# A nanobody against Sphingomonas thymidylate synthase

Target, a protein from an unclassified Sphingomonas listed as thymidylate synthase (possibly a single domain): MLIHRQGEWLSAVIGSQSVMMSTETGNYLSLSRIGSRIWELIAQPISLSALCDRLMQDFDVHPDLCRTEVEAFLQALVKHQAVSLSSAAG

Starting binder, a 121-residue nanobody (VHH): QVQLQESGGGLVQPGGSLRLSCAASGRTSGGYVMSWFRQAPGKEREFVATALKIIDSTFYADSVQGRFTVSRDNAKNTVYLQMNSLKPEDTAVYYCAIRLPGSSSGVYDYWGQGTQVTVSS

Modelled complex:
Amino acid sequence: MLIHRQGEWLSAVIGSQSVMMSTETGNYLSLSRIGSRIWELIAQPISLSALCDRLMQDFDVHPDLCRTEVEAFLQALVKHQAVSLSSAAG
Amino acid sequence: QVQLQESGGGLVQPGGSLRLSCAASGRTSGGYVMSWFRQAPGKEREFVATALKIIDSTFYADSVQGRFTVSRDNAKNTVYLQMNSLKPEDTAVYYCAIRLPGSSSGVYDYWGQGTQVTVSS
Repeated sequence: MLIHRQGEWLSAVIGSQSVMMSTETGNYLSLSRIGSRIWELIAQPISLSALCDRLMQDFDVHPDLCRTEVEAFLQALVKHQAVSLSSAAG
Repeated sequence: QVQLQESGGGLVQPGGSLRLSCAASGRTSGGYVMSWFRQAPGKEREFVATALKIIDSTFYADSVQGRFTVSRDNAKNTVYLQMNSLKPEDTAVYYCAIRLPGSSSGVYDYWGQGTQVTVSS
């Protein structure tokens, strides 16, 4: 499974968080420090496994919870048309 | 093996506020994702909000964005849903649910019994 950025999004730092805004829909997403790192890591297509491995290198998180929360985060991004998921062989 | 207990529902006038709680107990080692859902009479159950622990991000259904706030108290294994500016359309049974590591994406393993929220004059 490959994770792709989708749509046109602007981001800005507001206080201690990042905010993304879709230029197509006007919708907003508020990103924490880890959420912002995920967004950076998917600038180029990446697998879920590779994304989780990179996050565990950057943060002290339990592997099972990391994958579970990353999946929920990605589903939220898919819902807002910020990400698409591909099962096509890479 | 996990029990979920919702509380805080009730009857409120339009424009009012309620705060829901969902406490999880039982085996929760390894963590979980906890989310709020609701089901109005005659409608399919819908996602309302989630607060991610590790990623520390919150997400909301479009219909509640800006009016509802989800938060966590990790010491108590409790998630809260603050509902402001309530509308009659928010009338539903509100459920909390958790997804454990290893479950399919979008599949929740445990559900609470639900708490009724009624917004009416």

The site was a mostly helical face of the target, including the helix that carries E69 and F73, with an adjoining strand and loops. The binder's CDR2 lay against those residues, while CDR1 and CDR3 reached T68, D64 and E71. Numbering runs sequentially along each chain and follows no antibody scheme.

All structures and binding changes here were computed, and none was measured in the lab. Each candidate carried one swap in the binder and was compared with the running best, initially the starting design.

## The CDR1 and CDR3 margins

The first candidate carried G30→D in CDR1, where the glycine only grazed the target's L65. Predicted affinity stayed about level. The aspartate also just brushed L65, so its charge apparently found no partner, and it was not kept.

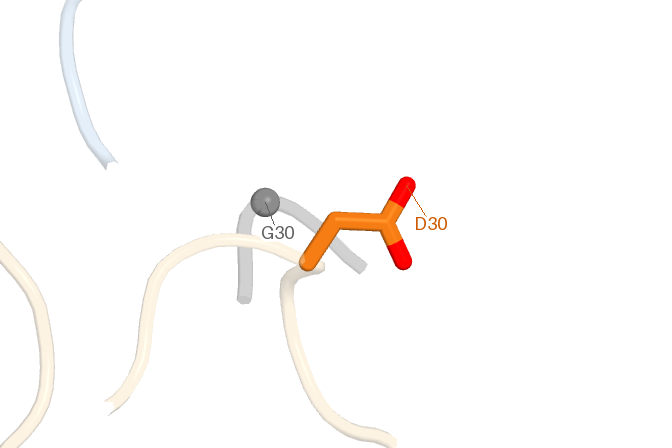
G30→D, with no target residue near enough to draw; close-ups show the old side chain in gray, the new in orange and target residues in blue. Dashes in these pictures mark polar contacts in a single prediction; a bond that most other predictions lack is treated as absent in the text.

In CDR3, S105→G removed a side chain that lightly touched the target's E71 and Q75. The modelled interaction was essentially unchanged, and the starting design stayed in place. Glycine kept a faint contact with Q75, suggesting that the serine had contributed little.

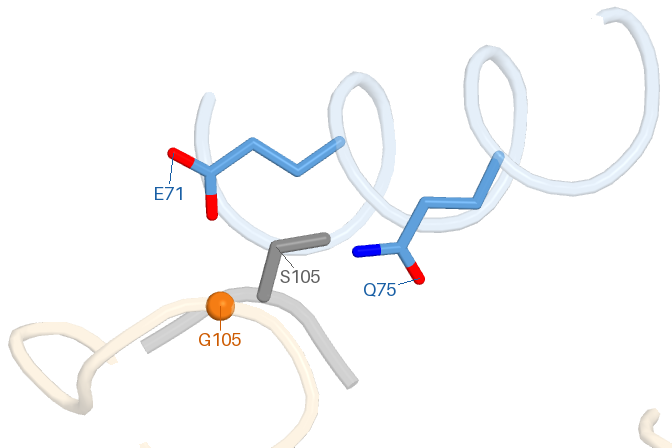
S105→G beside the target's E71 and Q75.

S103→T added a methyl group to a serine that skimmed the target's E71. This was expected neither to help nor to hurt, and was set aside. Threonine retained both a hydroxyl and the same marginal contact.

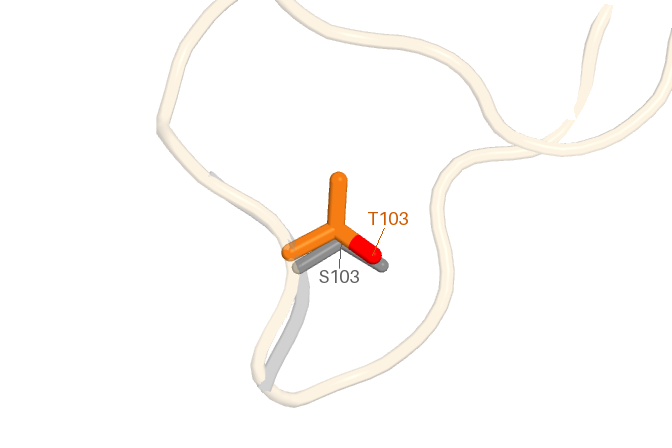
S103→T, with no target residue within drawing range.

## CDR2 and the hydrophobic pocket

The swap I54→F changed a CDR2 residue that rested on the target's V61, L65 and E69 and hydrogen-bonded to E69 through its backbone. Predicted affinity rose sharply, and this candidate became the running best. The phenylalanine kept the backbone bond, still met V61 and L65, and reached the target's I34, L55, F59 and C66. The ring probably filled a hydrophobic pocket that isoleucine had only partly entered. The gain came even though the binder's R99 lost its hydrogen bond to the backbone of the target's T68.

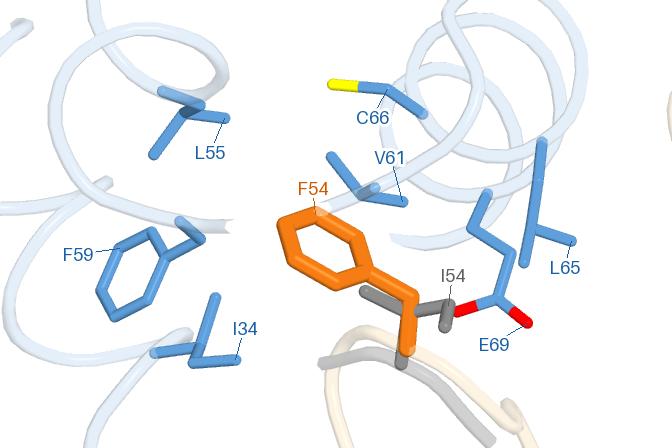
I54→F among the target's I34, L55, F59, V61, L65, C66 and E69.

## CDR3 beside the helix

Next came S105→P, at a serine that in the running best hydrogen-bonded to the target's Q75. The candidate was predicted to bind better and was carried forward with F54. Proline lay against E71 and Q75, and the bond from the binder's R99 to the T68 backbone returned. Proline restricts the backbone and offers a small nonpolar surface, so it may have steadied the loop against the helix in a way that serine and glycine could not.

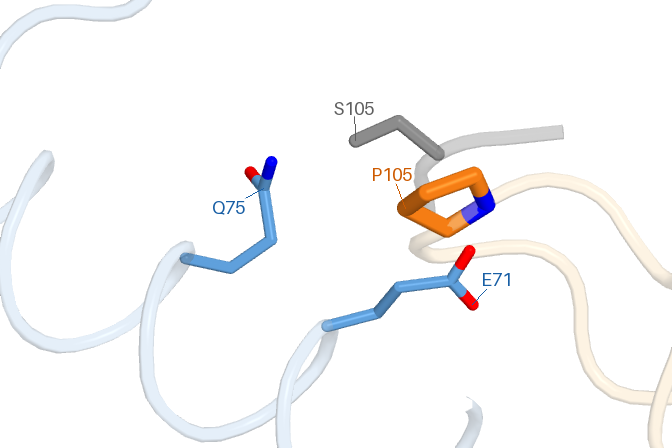
S105→P next to the target's E71 and Q75.

## Nonpolar contacts and the rim

F59→Y put a hydroxyl on the binder's CDR2 phenylalanine, which sat against the target's F73 and A76. The modelled interaction got weaker, so phenylalanine stayed. Tyrosine touched the same residues, but its neighbours shifted: the binder's L52 gained contact with the target's A72, while its V33 lost A72 and its I55 lost I34. A new salt bridge from the binder's D62 to the target's K79 did not make up the difference. The hydroxyl may have nudged the binder out of its closest fit.

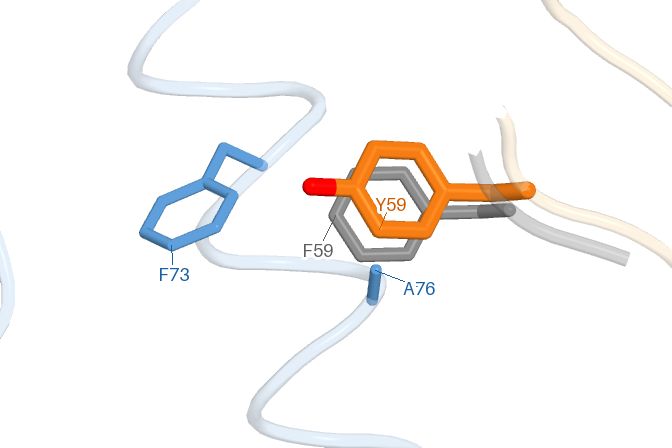
The binder's F59→Y by the target's F73 and A76.

F54→R replaced the ring that lay among the target's I34, F59, V61, L65 and C66. The swap was predicted to weaken binding greatly and was discarded. No reliable bound arrangement emerged, so there were no new contacts to read. Burying a charge among nonpolar side chains is costly, which was the likely cause.

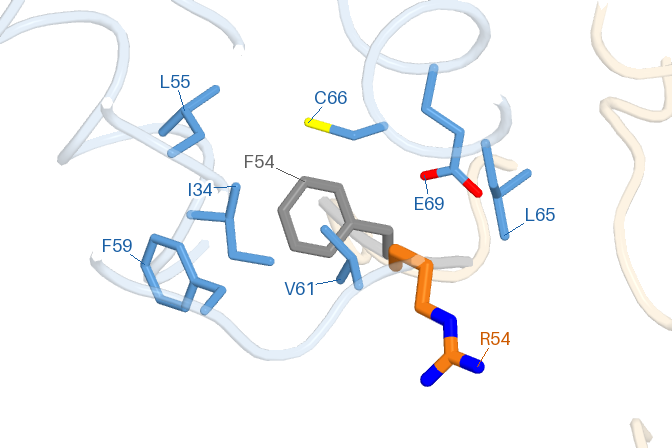
F54→R with the target's I34, L55, F59, V61, L65, C66 and E69.

Back in CDR3, S103→V altered the serine at the fringe of the target's E71. Predicted affinity fell, and the serine was retained. Valine made no consistent contact with the target, and losing so faint a touch hardly explained the drop. Since the similarly shaped threonine had been tolerated earlier, this position may prefer a hydroxyl.

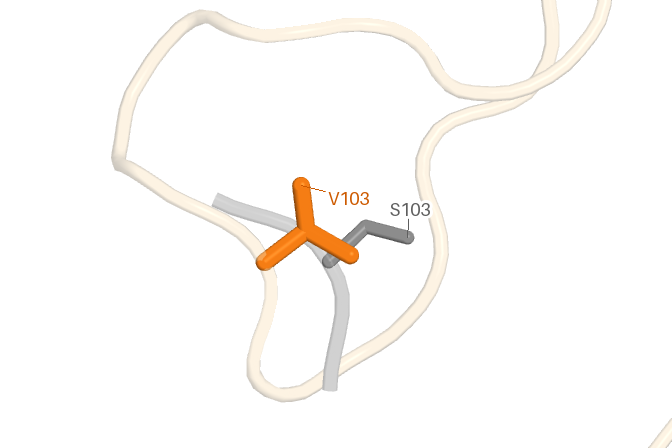
S103→V, with no target residue close enough to show.

F54→I restored the original residue, now alongside P105, in place of the ring touching the target's I34, F59, V61, L65 and C66. This candidate was predicted to bind far worse, and F54 stayed. Isoleucine kept the backbone bond to E69 but packed only against V61, L65 and E69. A new contact between the binder's F59 and the target's L29 did not compensate. Hydrophobic character alone seemed insufficient without the ring's reach.

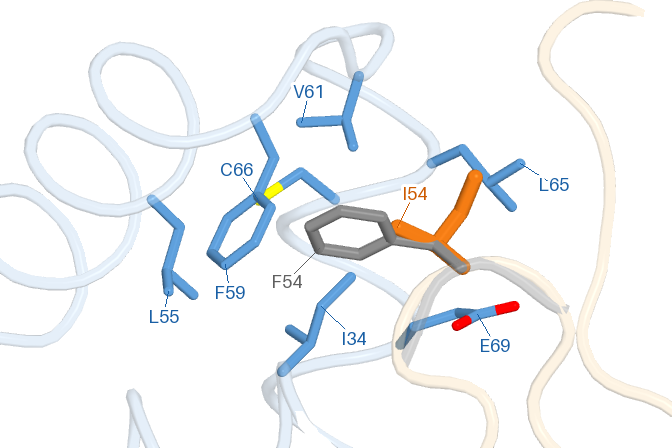
F54→I amid the target's I34, L55, F59, V61, L65, C66 and E69.

In CDR1, Y32→F took the hydroxyl from a tyrosine that lay only loosely against the target's L65 and T68. Predicted binding hardly moved, and the swap was not adopted. Phenylalanine made the same light contacts, so the hydroxyl appeared to matter little.

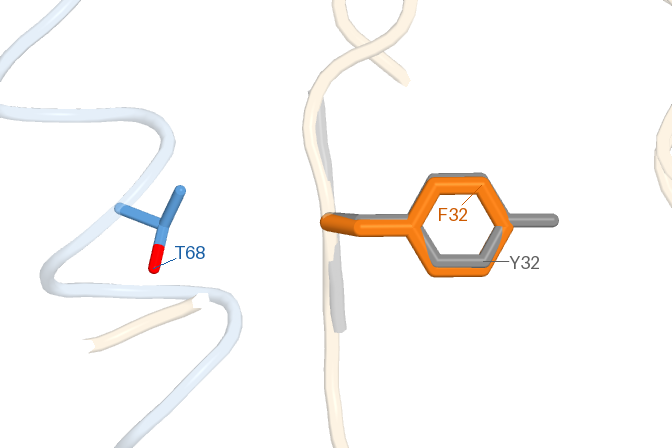
Y32→F near the target's T68.

## CDR2 along the helix and strand

L52→F enlarged a leucine that leaned on the target's E69 and F73. The swap was expected to hurt and was dropped. The ring kept those contacts and added A72, but the binder's R99 again lost its bond to the T68 backbone. The extra bulk may have disturbed how the binder sat on the helix.

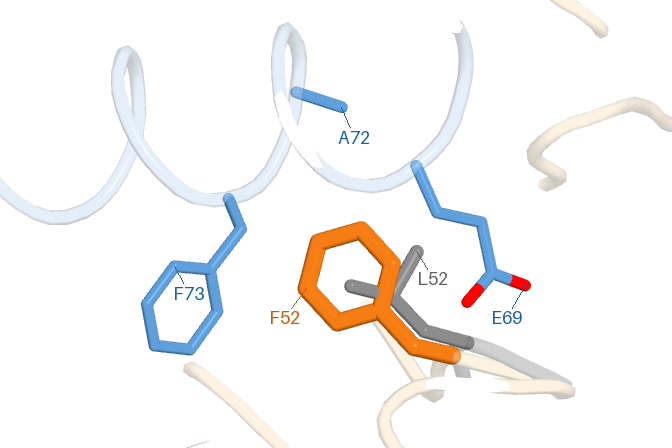
L52→F against the target's E69, A72 and F73.

L52→H put a polar ring at the same spot over the target's E69 and F73. Predicted affinity fell steeply, and leucine remained. The candidate had no dependable modelled pose. Taken with the phenylalanine result, this suggested that a flat ring fitted poorly here and that polarity added to the cost.

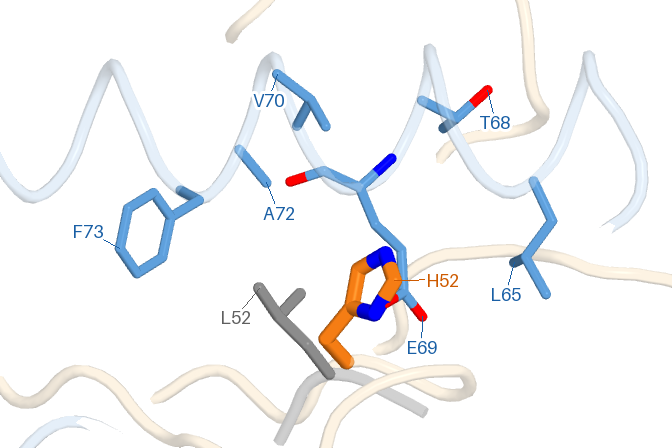
L52→H laid onto the earlier design's pose, with the target's L65, T68, E69, V70, A72 and F73.

I55→F changed a residue nestled among the target's I34, I38, E69, V70 and F73, with backbone hydrogen bonds to S32 and E69. The modelled interaction got much weaker, and the swap was rejected. Phenylalanine had all the same partners, so the contacts did not account for the loss. Isoleucine may already have filled this space, leaving a larger ring crowded.

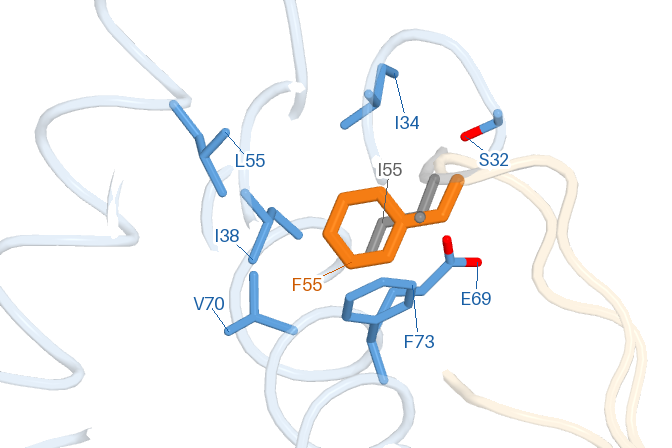
I55→F surrounded by the target's S32, I34, I38, L55, E69, V70 and F73.

S57→Q lengthened a CDR2 side chain that hydrogen-bonded to the target's S32. It was predicted to strengthen binding and joined F54 and P105 in the running best. Glutamine still bonded to S32, added hydrogen bonds to the backbone of the target's S30 and S32, and packed against L31 and F73. Its length probably let the amide reach backbone groups at the end of the strand while its methylenes covered nonpolar surface.

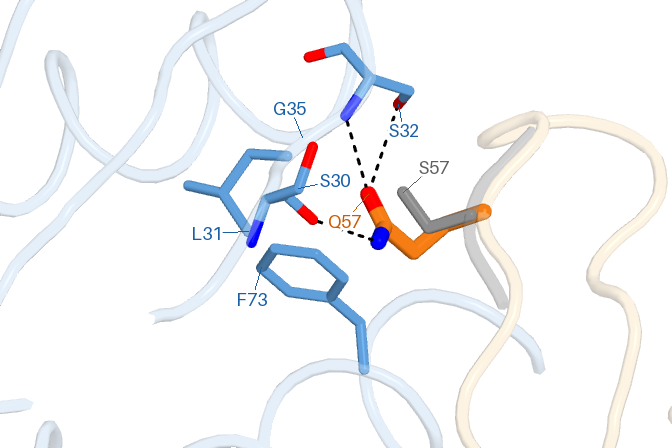
S57→Q with the target's S30, L31, S32, G35 and F73.

F54→I was then tried with Q57 present, again removing the ring from the target's I34, F59, V61, L65 and C66. Predicted affinity dropped heavily, and F54 was kept. Isoleucine once more reached only V61, L65 and E69, while the binder's L52 picked up the target's A72. The bonds made by Q57 apparently could not substitute for a filled pocket.

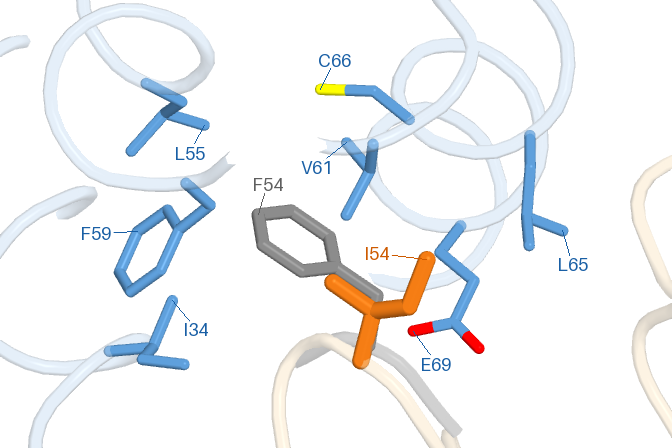
F54→I in the Q57 design, with the target's I34, L55, F59, V61, L65, C66 and E69.

## The CDR1 and CDR3 periphery

G30→K placed a long, positive side chain where glycine brushed the target's H62 and L65. The candidate was predicted to bind about as well as the running best, which it did not replace. Lysine rested on H62 but formed no salt bridge, and that contact was probably too exposed to count for much.

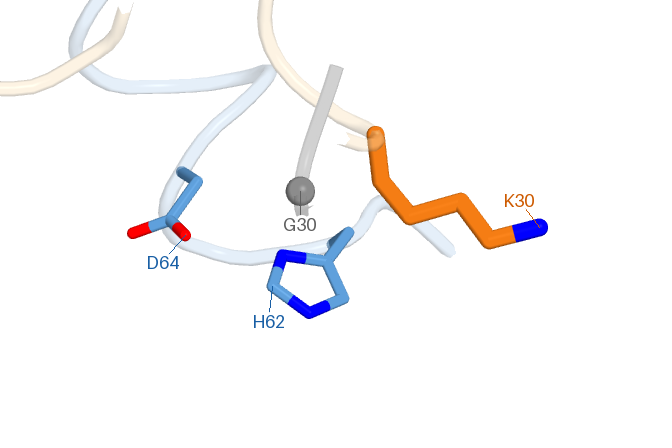
G30→K near the target's H62 and D64.

S104→R changed a CDR3 serine that had no lasting contact with the target. The modelled interaction held steady, and serine stayed. Arginine found no regular partner either, and probably remained in solvent.

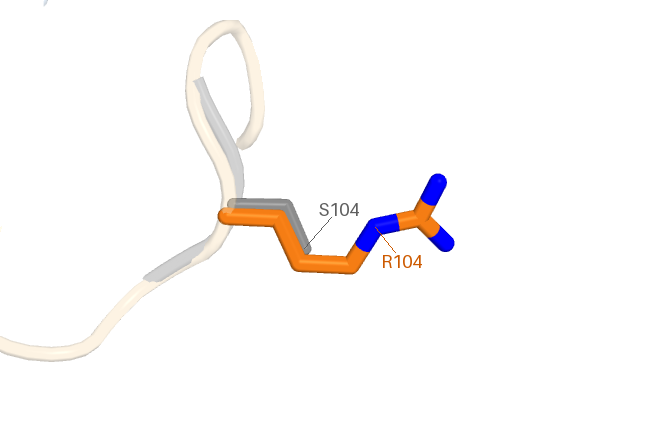
S104→R, with no target residue near enough to appear.

G30→I put a branched, nonpolar residue in place of the glycine at the edge of the target's H62 and L65. Predicted affinity was about the same, so the running best stood. Isoleucine lay against H62, and the binder's G31 gained a backbone hydrogen bond to the target's T68. With acidic, basic and nonpolar residues all making little difference, position 30 seemed to lie outside the part of the interface that mattered most.

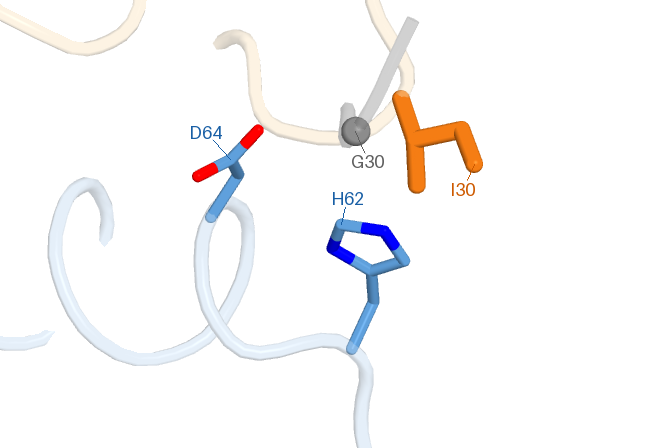
G30→I beside the target's H62 and D64.

## The overall best design

The best design combined I54→F, S105→P and S57→Q. It was predicted to bind far better than the starting nanobody, and its interface was modelled with confidence.

Its sequence: QVQLQESGGGLVQPGGSLRLSCAASGRTSGGYVMSWFRQAPGKEREFVATALKFIDQTFYADSVQGRFTVSRDNAKNTVYLQMNSLKPEDTAVYYCAIRLPGSSPGVYDYWGQGTQVTVSS

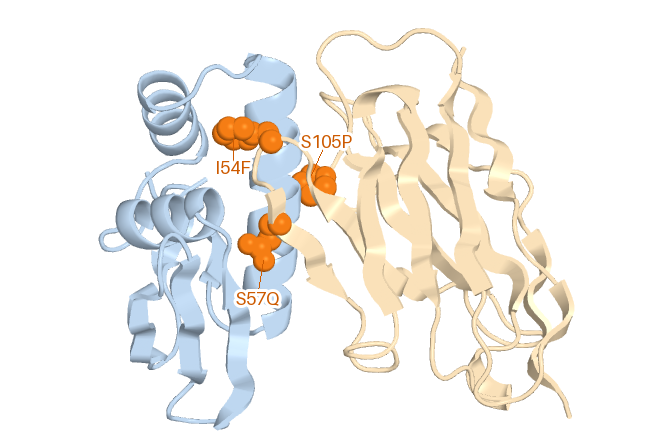
The whole final complex, with the target pale blue, the binder pale orange and side chains that differ from the start as orange spheres.

## What the target wants from a binder

The predictions favored an interface carried by CDR2, with each side chain matched to its space. Binder position 54 needed phenylalanine's reach into the pocket formed by the target's I34, F59, V61, L65 and C66. Positions 52 and 55 did best with leucine and isoleucine, and position 59 with an unmodified phenyl ring against the target's F73 and A76. Glutamine at 57 suited the target's S30–S32 backbone, and proline at 105 suited the helix near Q75.

The best model also retained backbone hydrogen bonds from binder residues 53–55 to the target's E69, and a salt bridge from the binder's R99 to E71, though neither was tested directly. Binder positions 30, 32 and 104 tolerated the swaps tried but offered no predicted gain.

The predictions argued against arginine or isoleucine at binder position 54, rings at 52 or 55, tyrosine at 59 and valine at 103. Added bulk was favored where there appeared to be room to fill or backbone to reach, and an extra contact alone did not ensure better predicted binding.